Antibody Fv design against a DUF3467 domain-containing protein

The starting design was an antibody Fv, and modelling could not seat it confidently on its target, a DUF3467 domain-containing protein from Sphingomonadaceae. All structures and binding outcomes described here came from computation, and none from experiment.

Target: MSADKPHERFSAQATFYLRNLDPEDLQAEAIAVHYQDPPRPSESGGTTISLRFPALIVAHYVAEGGAVAEKVARILNAHWDDE

Starting design: VH: QVQLQESGPGLVKPSETLSLTCTVSGGSISDEDYAWGWIRQPPGKGLEWIGSIYPSGSTDYNPSLKSRVTISVDTSKNQFSLKMNSMTAADTAVYYCARLRLELDRDGRYMSGLYIDYWGQGTLVTVSS VL: QSALTQPPSVSGAPGQRVAISCTGSSANLGSGFAVHWYQQLPRTAPKLLIYGNSNRPSGVPDRFSGSQSGTSASLVITGLQPEDEADYFCQSLDVYNYEVVFGTGTKVTVL

The predicted pose of the binder on its target:
């Protein structure tokens, strides 16, 4: 049931954040854990959606960086709202 | 005067990978106000969103296609691309690249809308054995 | 992926008014996301017709108007012209999946 699934604040994806800092960097693409706030009401009566931002970038020398980022995202999603 | 131009093969064999590129002119692909997307239209049918890539590099994909689609950007060439694996006859369609306008708040962190303000001309991709 | 529901076709004589409905759900139009409209002339790419429910881009005649209420939106064409014969698609966002969601499309025929 995809229509009512809980919001996932963290996701593992590629990012071009480092390339935006230095367009000449041939190693600019990286794996990151992105952060996104849940949707919320706007003051005009509609809904606003946060963009996704790279919050944690996996260093390119980390083996299986994609799998590491996915596990980190899963752990953070499971525990973000814990007291 | 933004212009979007699709390029790539018009014919793909079943089970092979489609690779399309969209070249952007008259504007910058790095502009934080815009996302970039791919839409397809099977002959005589409606529009289907494939996916989008945001200024941060994050992507959103149509869930029914997500397992076989990748969208990427090459800022040095002002281009973005679509790869779609495991093509079948059902994937025969006109493929459009698109610029999506982000309706952002003052901080540029939240959006209240997303719409396509420029479409490419479209390229027919036929999947045939 | 869910689609927004549109009638398959509508028709009218030149000069008449036609309306095209676009019906969504609580996950898209019911969450307050705007509806956008695209016109697709035969064998051409779509083009933006209305954005943000009711705004016309430069170059779009004022005989095209849009509105949205609850889970429904409407595109109205007044003073129907032969060149308005086209396919029309609505589009919005899905709040839970952040998907771009298109309507099923409506063919407008000018009699």
């Amino acid at each position: 049931m995809s229509a009512d699934k809980p919001h996932e604040r963290f996701s593992a994806q590629a990012t071009f954040y480092l390339r935006n800092l230095d367009p000449e960097d041939l190693q600019a693409e990286a794996i990151a854990v992105h952060y996104q706030d849940p949707p919320r009401p706007s003051e005009s009566g509609g809904t606003t959606i946060s963009l996704r931002f790279p919050a944690l970038i996996v260093a390119h020398y980390v083996a299986e960086g994609g799998a590491v980022a996915e596990k980190v995202a899963r752990i953070l999603n499971a525990h973000w709202d814990d007291e | 005067q933004v212009q979007l131009q699709e390029s790539g093969p018009g014919l793909v064999k079943p089970s092979e990978t489609l690779s399309l590129t969209c070249t952007v002119s008259g504007g910058s692909i790095s502009d934080e106000d815009y996302a970039w997307g791919w839409i397809r239209q099977p002959p005589g049918k409606g529009l289907e969103w494939i996916g989008s890539i945001y200024p941060s590099g994050s992507t959103d994909y149509n869930p029914s296609l997500k397992s076989r689609v990748t969208i990427s950007v090459d800022t040095s060439k002002n281009q973005f691309s679509l790869k779609m694996n495991s093509m079948t006859a059902a994937d025969t369609a006109v493929y459009y690249c698109a610029r999506l306008r982000l309706e952002l708040d003052r901080d540029g962190r939240y959006m209240s809308g997303l719409y396509i303000d420029y479409w490419g001309q479209g390229t027919l991709v036929t999947v045939s054995s | 992926q869910s689609a927004l529901t549109q009638p398959p076709s509508v028709s009218g004589a030149p000069g008449q008014r036609v309306a095209i409905s676009c019906t969504g759900s609580s996950a898209n139009l019911g969450s307050g996301f705007a509806v956008h409209w695209y016109q697709q002339l035969p064998r051409t790419a779509p083009k933006l017709l209305i954005y943000g429910n009711s705004n016309r881009p430069s170059g779009v005649p004022d005989r095209f108007s849009g509105s949205q209420s609850g889970t429904s939106a409407s595109l109205v064409i007044t003073g129907l012209q032969p060149e308005d014969e086209a396919d029309y698609f609505c589009q919005s966002l899905d709040v839970y999946n952040y998907e771009v969601v298109f309507g099923t499309g409506t063919k407008v025929t000018v009699l």

The prefixes H: and L: mark the heavy and light chains, each numbered sequentially rather than by an antibody convention. Unprefixed residues belong to the target. Each candidate was made from, and compared with, the best design so far, called the incumbent.

(1) The first candidate combined H:Tyr54→Leu and H:Gly57→Trp in CDR-H2 with H:Tyr110→Asp in CDR-H3. The original residues had no reliable contacts to compare. Predicted binding was essentially unchanged, and the starting design stayed. The placement remained too uncertain to interpret.

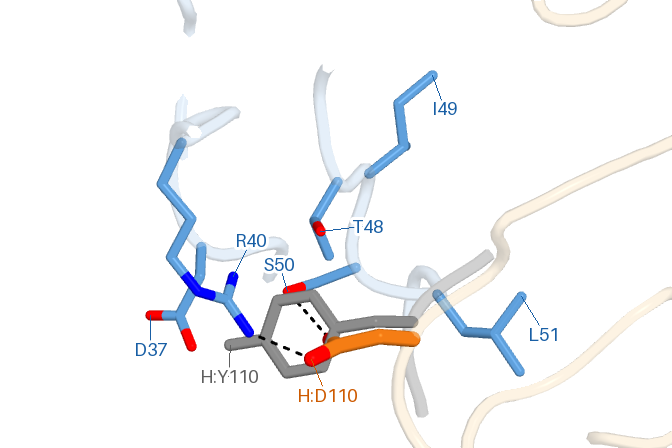
H:Tyr110→Asp near Asp37, Arg40 and Ile49, with the old side chain gray, the new one orange and the target blue. In every panel, a dashed line is a polar contact in that particular model; a bond that most other predictions lack is treated as absent in the text.

(2) H:Ser58→Asn (CDR-H2), H:Gly108→Thr and H:Arg109→Ile (CDR-H3), and L:Ser31→Asp (CDR-L1) came together, at positions with no established partners. The result was a predicted loss. With no dependable structure, no single replacement could be blamed.

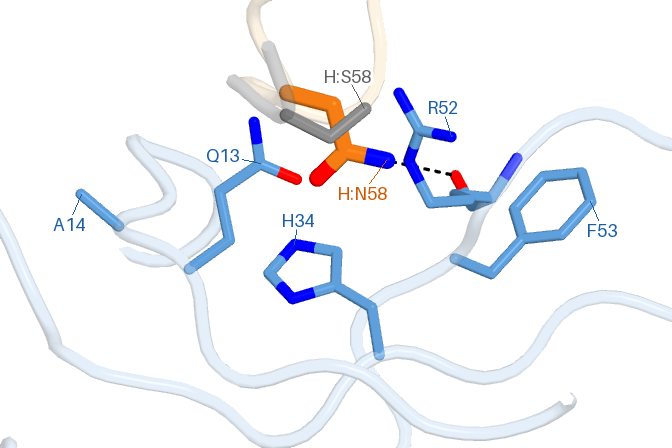
H:Ser58→Asn with Gln13, His34 and Arg52.

(3) H:Ser56→Trp put the largest aromatic side chain into CDR-H2, replacing a serine whose contacts were unknown. It scored below the incumbent. The Fv still lacked a settled position, so the cause was unclear.

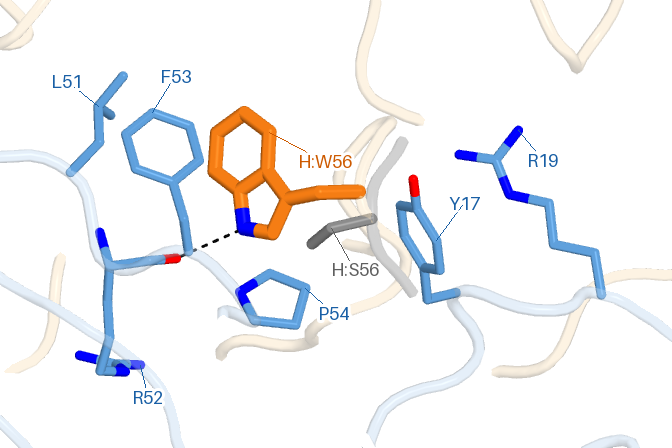
H:Ser56→Trp near Arg52, Phe53 and Pro54, with the old binder laid onto the new pose.

(4) L:Tyr98→Ile replaced a CDR-L3 tyrosine that likewise had no assignable contacts. The prediction hardly moved, and the replacement was not kept. The isoleucine lay against Ile49, a hydrophobic pairing that was apparently insufficient alone.

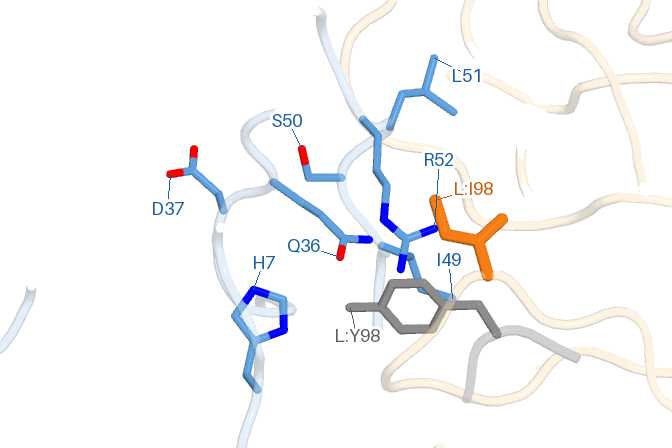
L:Tyr98→Ile with Ile49, Leu51 and neighbouring target residues.

(5) H:Ser56→Phe returned to the unplaced CDR-H2 serine. This brought a predicted gain and became the incumbent. The ring packed against Phe53 and Pro54, while the residue's backbone hydrogen-bonded to Thr15 and to the backbone of Phe16. Aromatic rings pair well with proline and with each other, so this one probably anchored the loop. The bulkier tryptophan may have fitted the site less well.

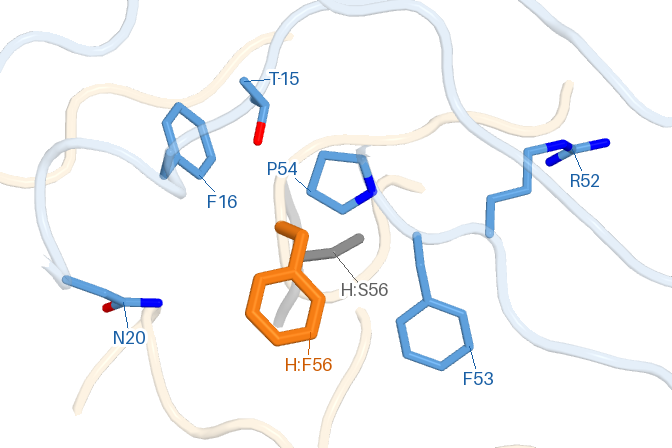
H:Ser56→Phe with Thr15, Phe16, Phe53 and Pro54.

(6) The next candidate carried H:Thr59→Ala in CDR-H2, and H:Asp105→Leu and H:Met111→Ile in CDR-H3. The threonine had hydrogen-bonded to Gln13 and Arg52, the aspartate had no stable partner, and the methionine had packed against Ile49 and paired with its backbone. The combination scored above the incumbent and replaced it. H:Ala59 retained only a backbone bond to Gln13, H:Leu105 reached Thr48, and H:Ile111 kept the Ile49 contacts while adding Leu51. Elsewhere, the H:Pro55 backbone bonded to Asn20, and H:Tyr110 exchanged a bond to Asp37 for one to the Pro38 backbone. Added nonpolar contact may have helped, but this comparison could not apportion credit.

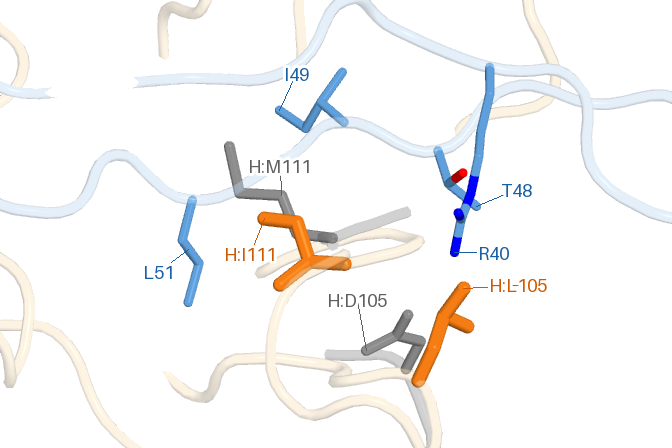
H:Met111→Ile and H:Asp105→Leu with Arg40, Thr48, Ile49 and Leu51.

(7) H:Ser58→Gly, H:Ala59→Tyr and H:Ile111→Leu altered three contact residues. The serine had rested on Arg52 and bonded to its backbone, the alanine's backbone had held Gln13, and the isoleucine had covered Ile49 and Leu51. A large predicted loss followed, and the model no longer placed the Fv reliably. A missing hydroxyl, crowding by tyrosine or the different branching of leucine could each have contributed.

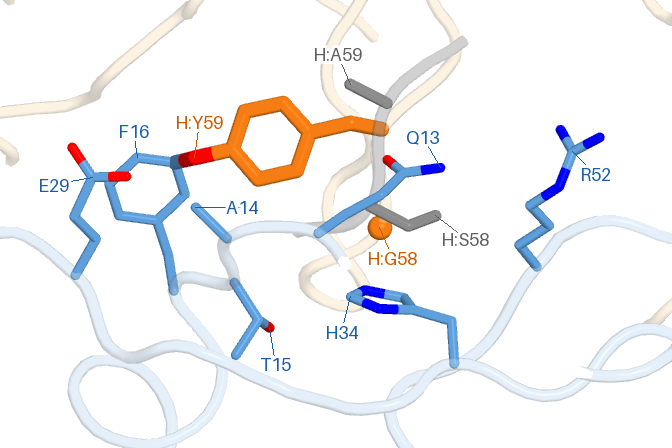
H:Ala59→Tyr and H:Ser58→Gly near Gln13, His34 and Arg52.

(8) H:Gly57→Tyr, H:Leu102→Phe (CDR-H3) and L:Tyr96→Phe (CDR-L3) came next. The glycine had grazed Ala14, Thr15, Phe16 and His34, the leucine had brushed Leu51, and the tyrosine had no lasting contact. This candidate scored below the incumbent. H:Tyr57 packed against Phe16, H:Phe102 found no partner and L:Phe96 only skimmed Asp4. The bond from H:Pro55 to Asn20 disappeared, suggesting that CDR-H2 had shifted, perhaps to accommodate the ring.

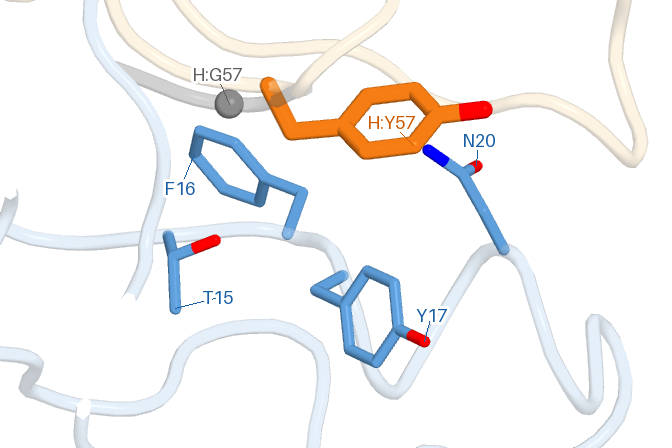
H:Gly57→Tyr with Thr15, Phe16, Tyr17 and Asn20.

(9) L:Tyr96→Ala removed that same unengaged light-chain ring. The candidate scored level with the incumbent and was set aside. Alanine made only a glancing contact with Met1, consistent with a peripheral position.

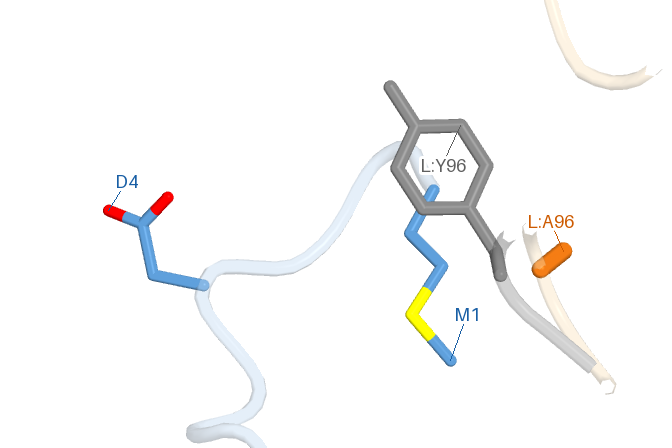
L:Tyr96→Ala with Met1 and Asp4.

(10) H:Ile111→Ser put a small polar side chain where isoleucine had packed against Ile49 and Leu51. Predicted binding held steady, and isoleucine stayed. Serine lost the packing but preserved the backbone bond to Ile49, while H:Leu104 met Leu51 and L:Leu93 met Ile49. The backbone pairing may have mattered more than the side chain, with neighbours compensating.

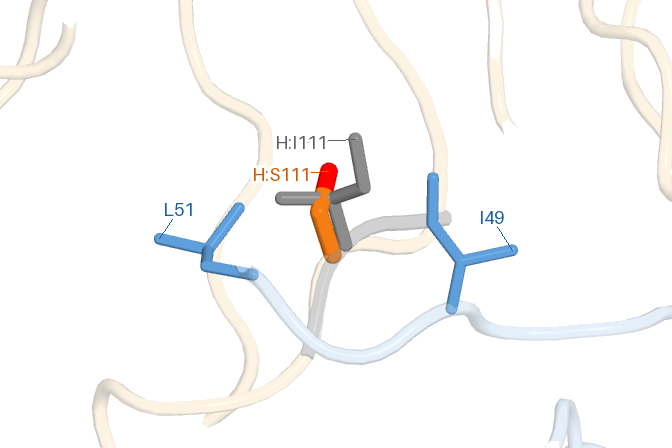
H:Ile111→Ser with Ile49 and Leu51.

(11) H:Pro55→Phe changed the CDR-H2 proline whose backbone bonded to Asn20. A predicted gain made this the incumbent. The Asn20 bond persisted and H:Tyr110 acquired one to Arg40, but the new ring made no packing contact. The local contacts did not explain the gain; release of proline's backbone constraint was one possibility.

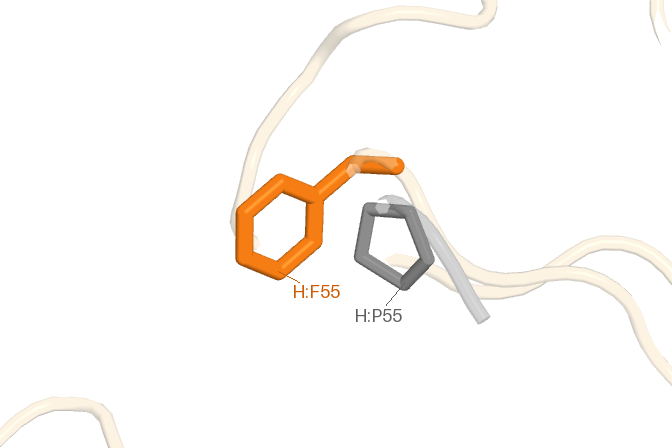
H:Pro55→Phe, with no target residue close enough to be drawn.

(12) H:Ile29→Leu and H:Ser30→Thr in CDR-H1 accompanied H:Phe55→Ala and L:Tyr98→Ile. Neither CDR-H1 residue had a stable contact, and the phenylalanine's backbone held Asn20. The tyrosine had hydrogen-bonded to His7 and packed against His7, Gln36 and Ile49. The candidate scored above the incumbent, and all four replacements were carried forward. CDR-H1 remained unengaged, and H:Ala55 kept the Asn20 bond, suggesting that the ring was dispensable. L:Ile98 packed against Ile49 and Leu51, a good nonpolar match. It had been neutral alone in the starting design, however, and its share here was unknown.

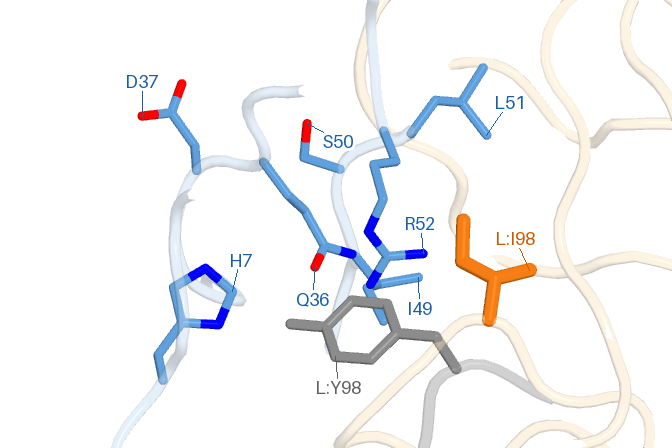
L:Tyr98→Ile with His7, Gln36, Ile49 and Leu51.

(13) H:Ala59→Thr restored the original residue where alanine's backbone bonded to Gln13. The reversion gave a predicted loss. That bond survived and H:Asp107 gained a salt bridge to Arg40, but H:Tyr110 lost its bond to the same arginine. This isolated a preference for alanine, possibly because a small side chain sat more easily beside the target strand. The tyrosine in candidate 7 fitted that reading.

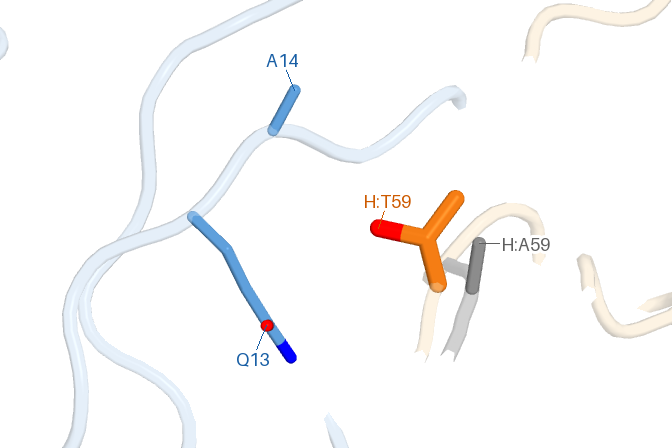
H:Ala59→Thr with Gln13 and Ala14.

(14) L:Ser31→Ala removed the hydroxyl from a residue whose backbone bonded to both the backbone and side chain of Thr47. There was no appreciable predicted change, so serine stayed. Both bonds remained, implying that the hydroxyl contributed little. The salt bridge from H:Asp107 to Arg40 appeared again, without evident benefit.

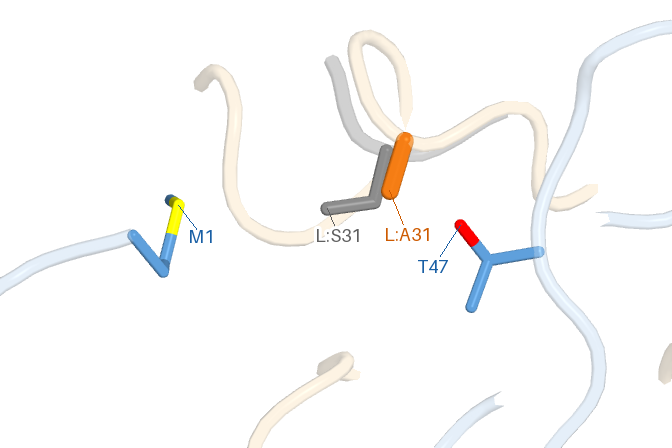
L:Ser31→Ala with Met1 and Thr47.

(15) L:Gly32→Ser added a side chain where CDR-L1 had lightly touched Gly46 and Thr47. It scored on a par with the incumbent and was not adopted. Serine rested against Gly46, probably too small a contact to matter.

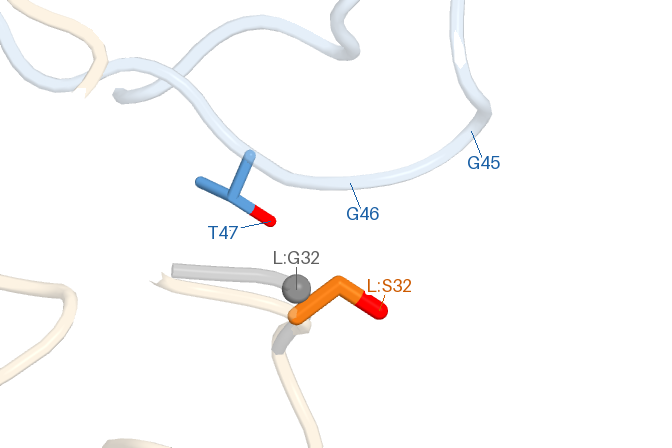
L:Gly32→Ser with Gly45, Gly46 and Thr47.

(16) H:Gly57→Ile enlarged a residue then paired with the Phe16 backbone. The outcome was a predicted loss. Isoleucine kept that bond, added a backbone bond to Thr15 and packed against Tyr17 and Pro54. However, H:Phe56 lost its packing against Leu51, Arg52 and Phe53. The added bulk probably displaced the neighbouring anchor, in keeping with the loss in candidate 8. Tryptophan here had been part of a neutral combination, but only before the Fv had a settled position.

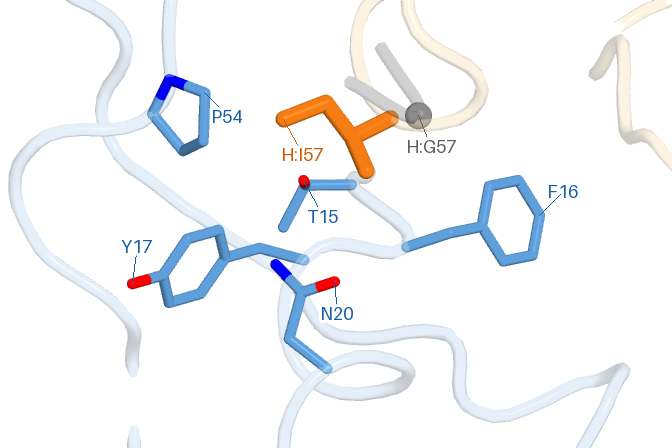
H:Gly57→Ile with Thr15, Phe16, Tyr17 and Pro54.

Candidate 12 was the best design overall. It scored far above the start, although its predicted interface was only moderately confident. It carried H:Ile29→Leu, H:Ser30→Thr, H:Pro55→Ala, H:Ser56→Phe, H:Thr59→Ala, H:Asp105→Leu, H:Met111→Ile and L:Tyr98→Ile.

Final design: VH: QVQLQESGPGLVKPSETLSLTCTVSGGSLTDEDYAWGWIRQPPGKGLEWIGSIYAFGSADYNPSLKSRVTISVDTSKNQFSLKMNSMTAADTAVYYCARLRLELLRDGRYISGLYIDYWGQGTLVTVSS VL: QSALTQPPSVSGAPGQRVAISCTGSSANLGSGFAVHWYQQLPRTAPKLLIYGNSNRPSGVPDRFSGSQSGTSASLVITGLQPEDEADYFCQSLDVYNIEVVFGTGTKVTVL

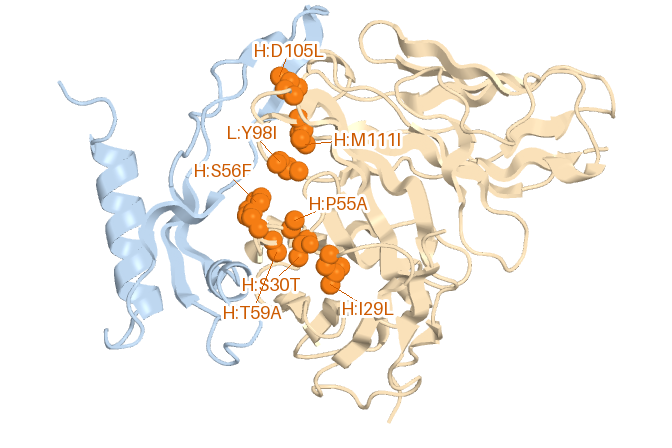
The final complex, with the target pale blue, the binder pale orange and side chains that differ from the start as orange spheres.

The predictions favored a CDR-H2 that laid H:Phe56 against the stretch from Leu51 to Pro54 and offered its backbone to Gln13, Phe16 and Asn20. Small residues suited the nearby positions: H:Gly57, H:Ala59 and, less certainly, H:Ser58, which bonded to Thr15 and His34. Position H:55 did better without proline and appeared to need no ring.

A second modelled contact region ran from Thr47 to Leu51. L:Ser31, H:Ile111 and H:Arg109 paired with its backbone, the first two tolerating other small side chains. H:Leu105, H:Tyr110, H:Ile111, L:Phe33 and L:Ile98 supplied largely nonpolar packing. Salt bridges joined H:Asp60 to Arg52, H:Asp74 to Arg19 and H:Arg109 to Asp37, though none was tested alone.

The predictions disfavored tryptophan at H:56, bulk at H:57 and enlargement of H:59. Above all, they favored preserving the phenylalanine anchor and the backbone pairing over adding contacts that disturbed them.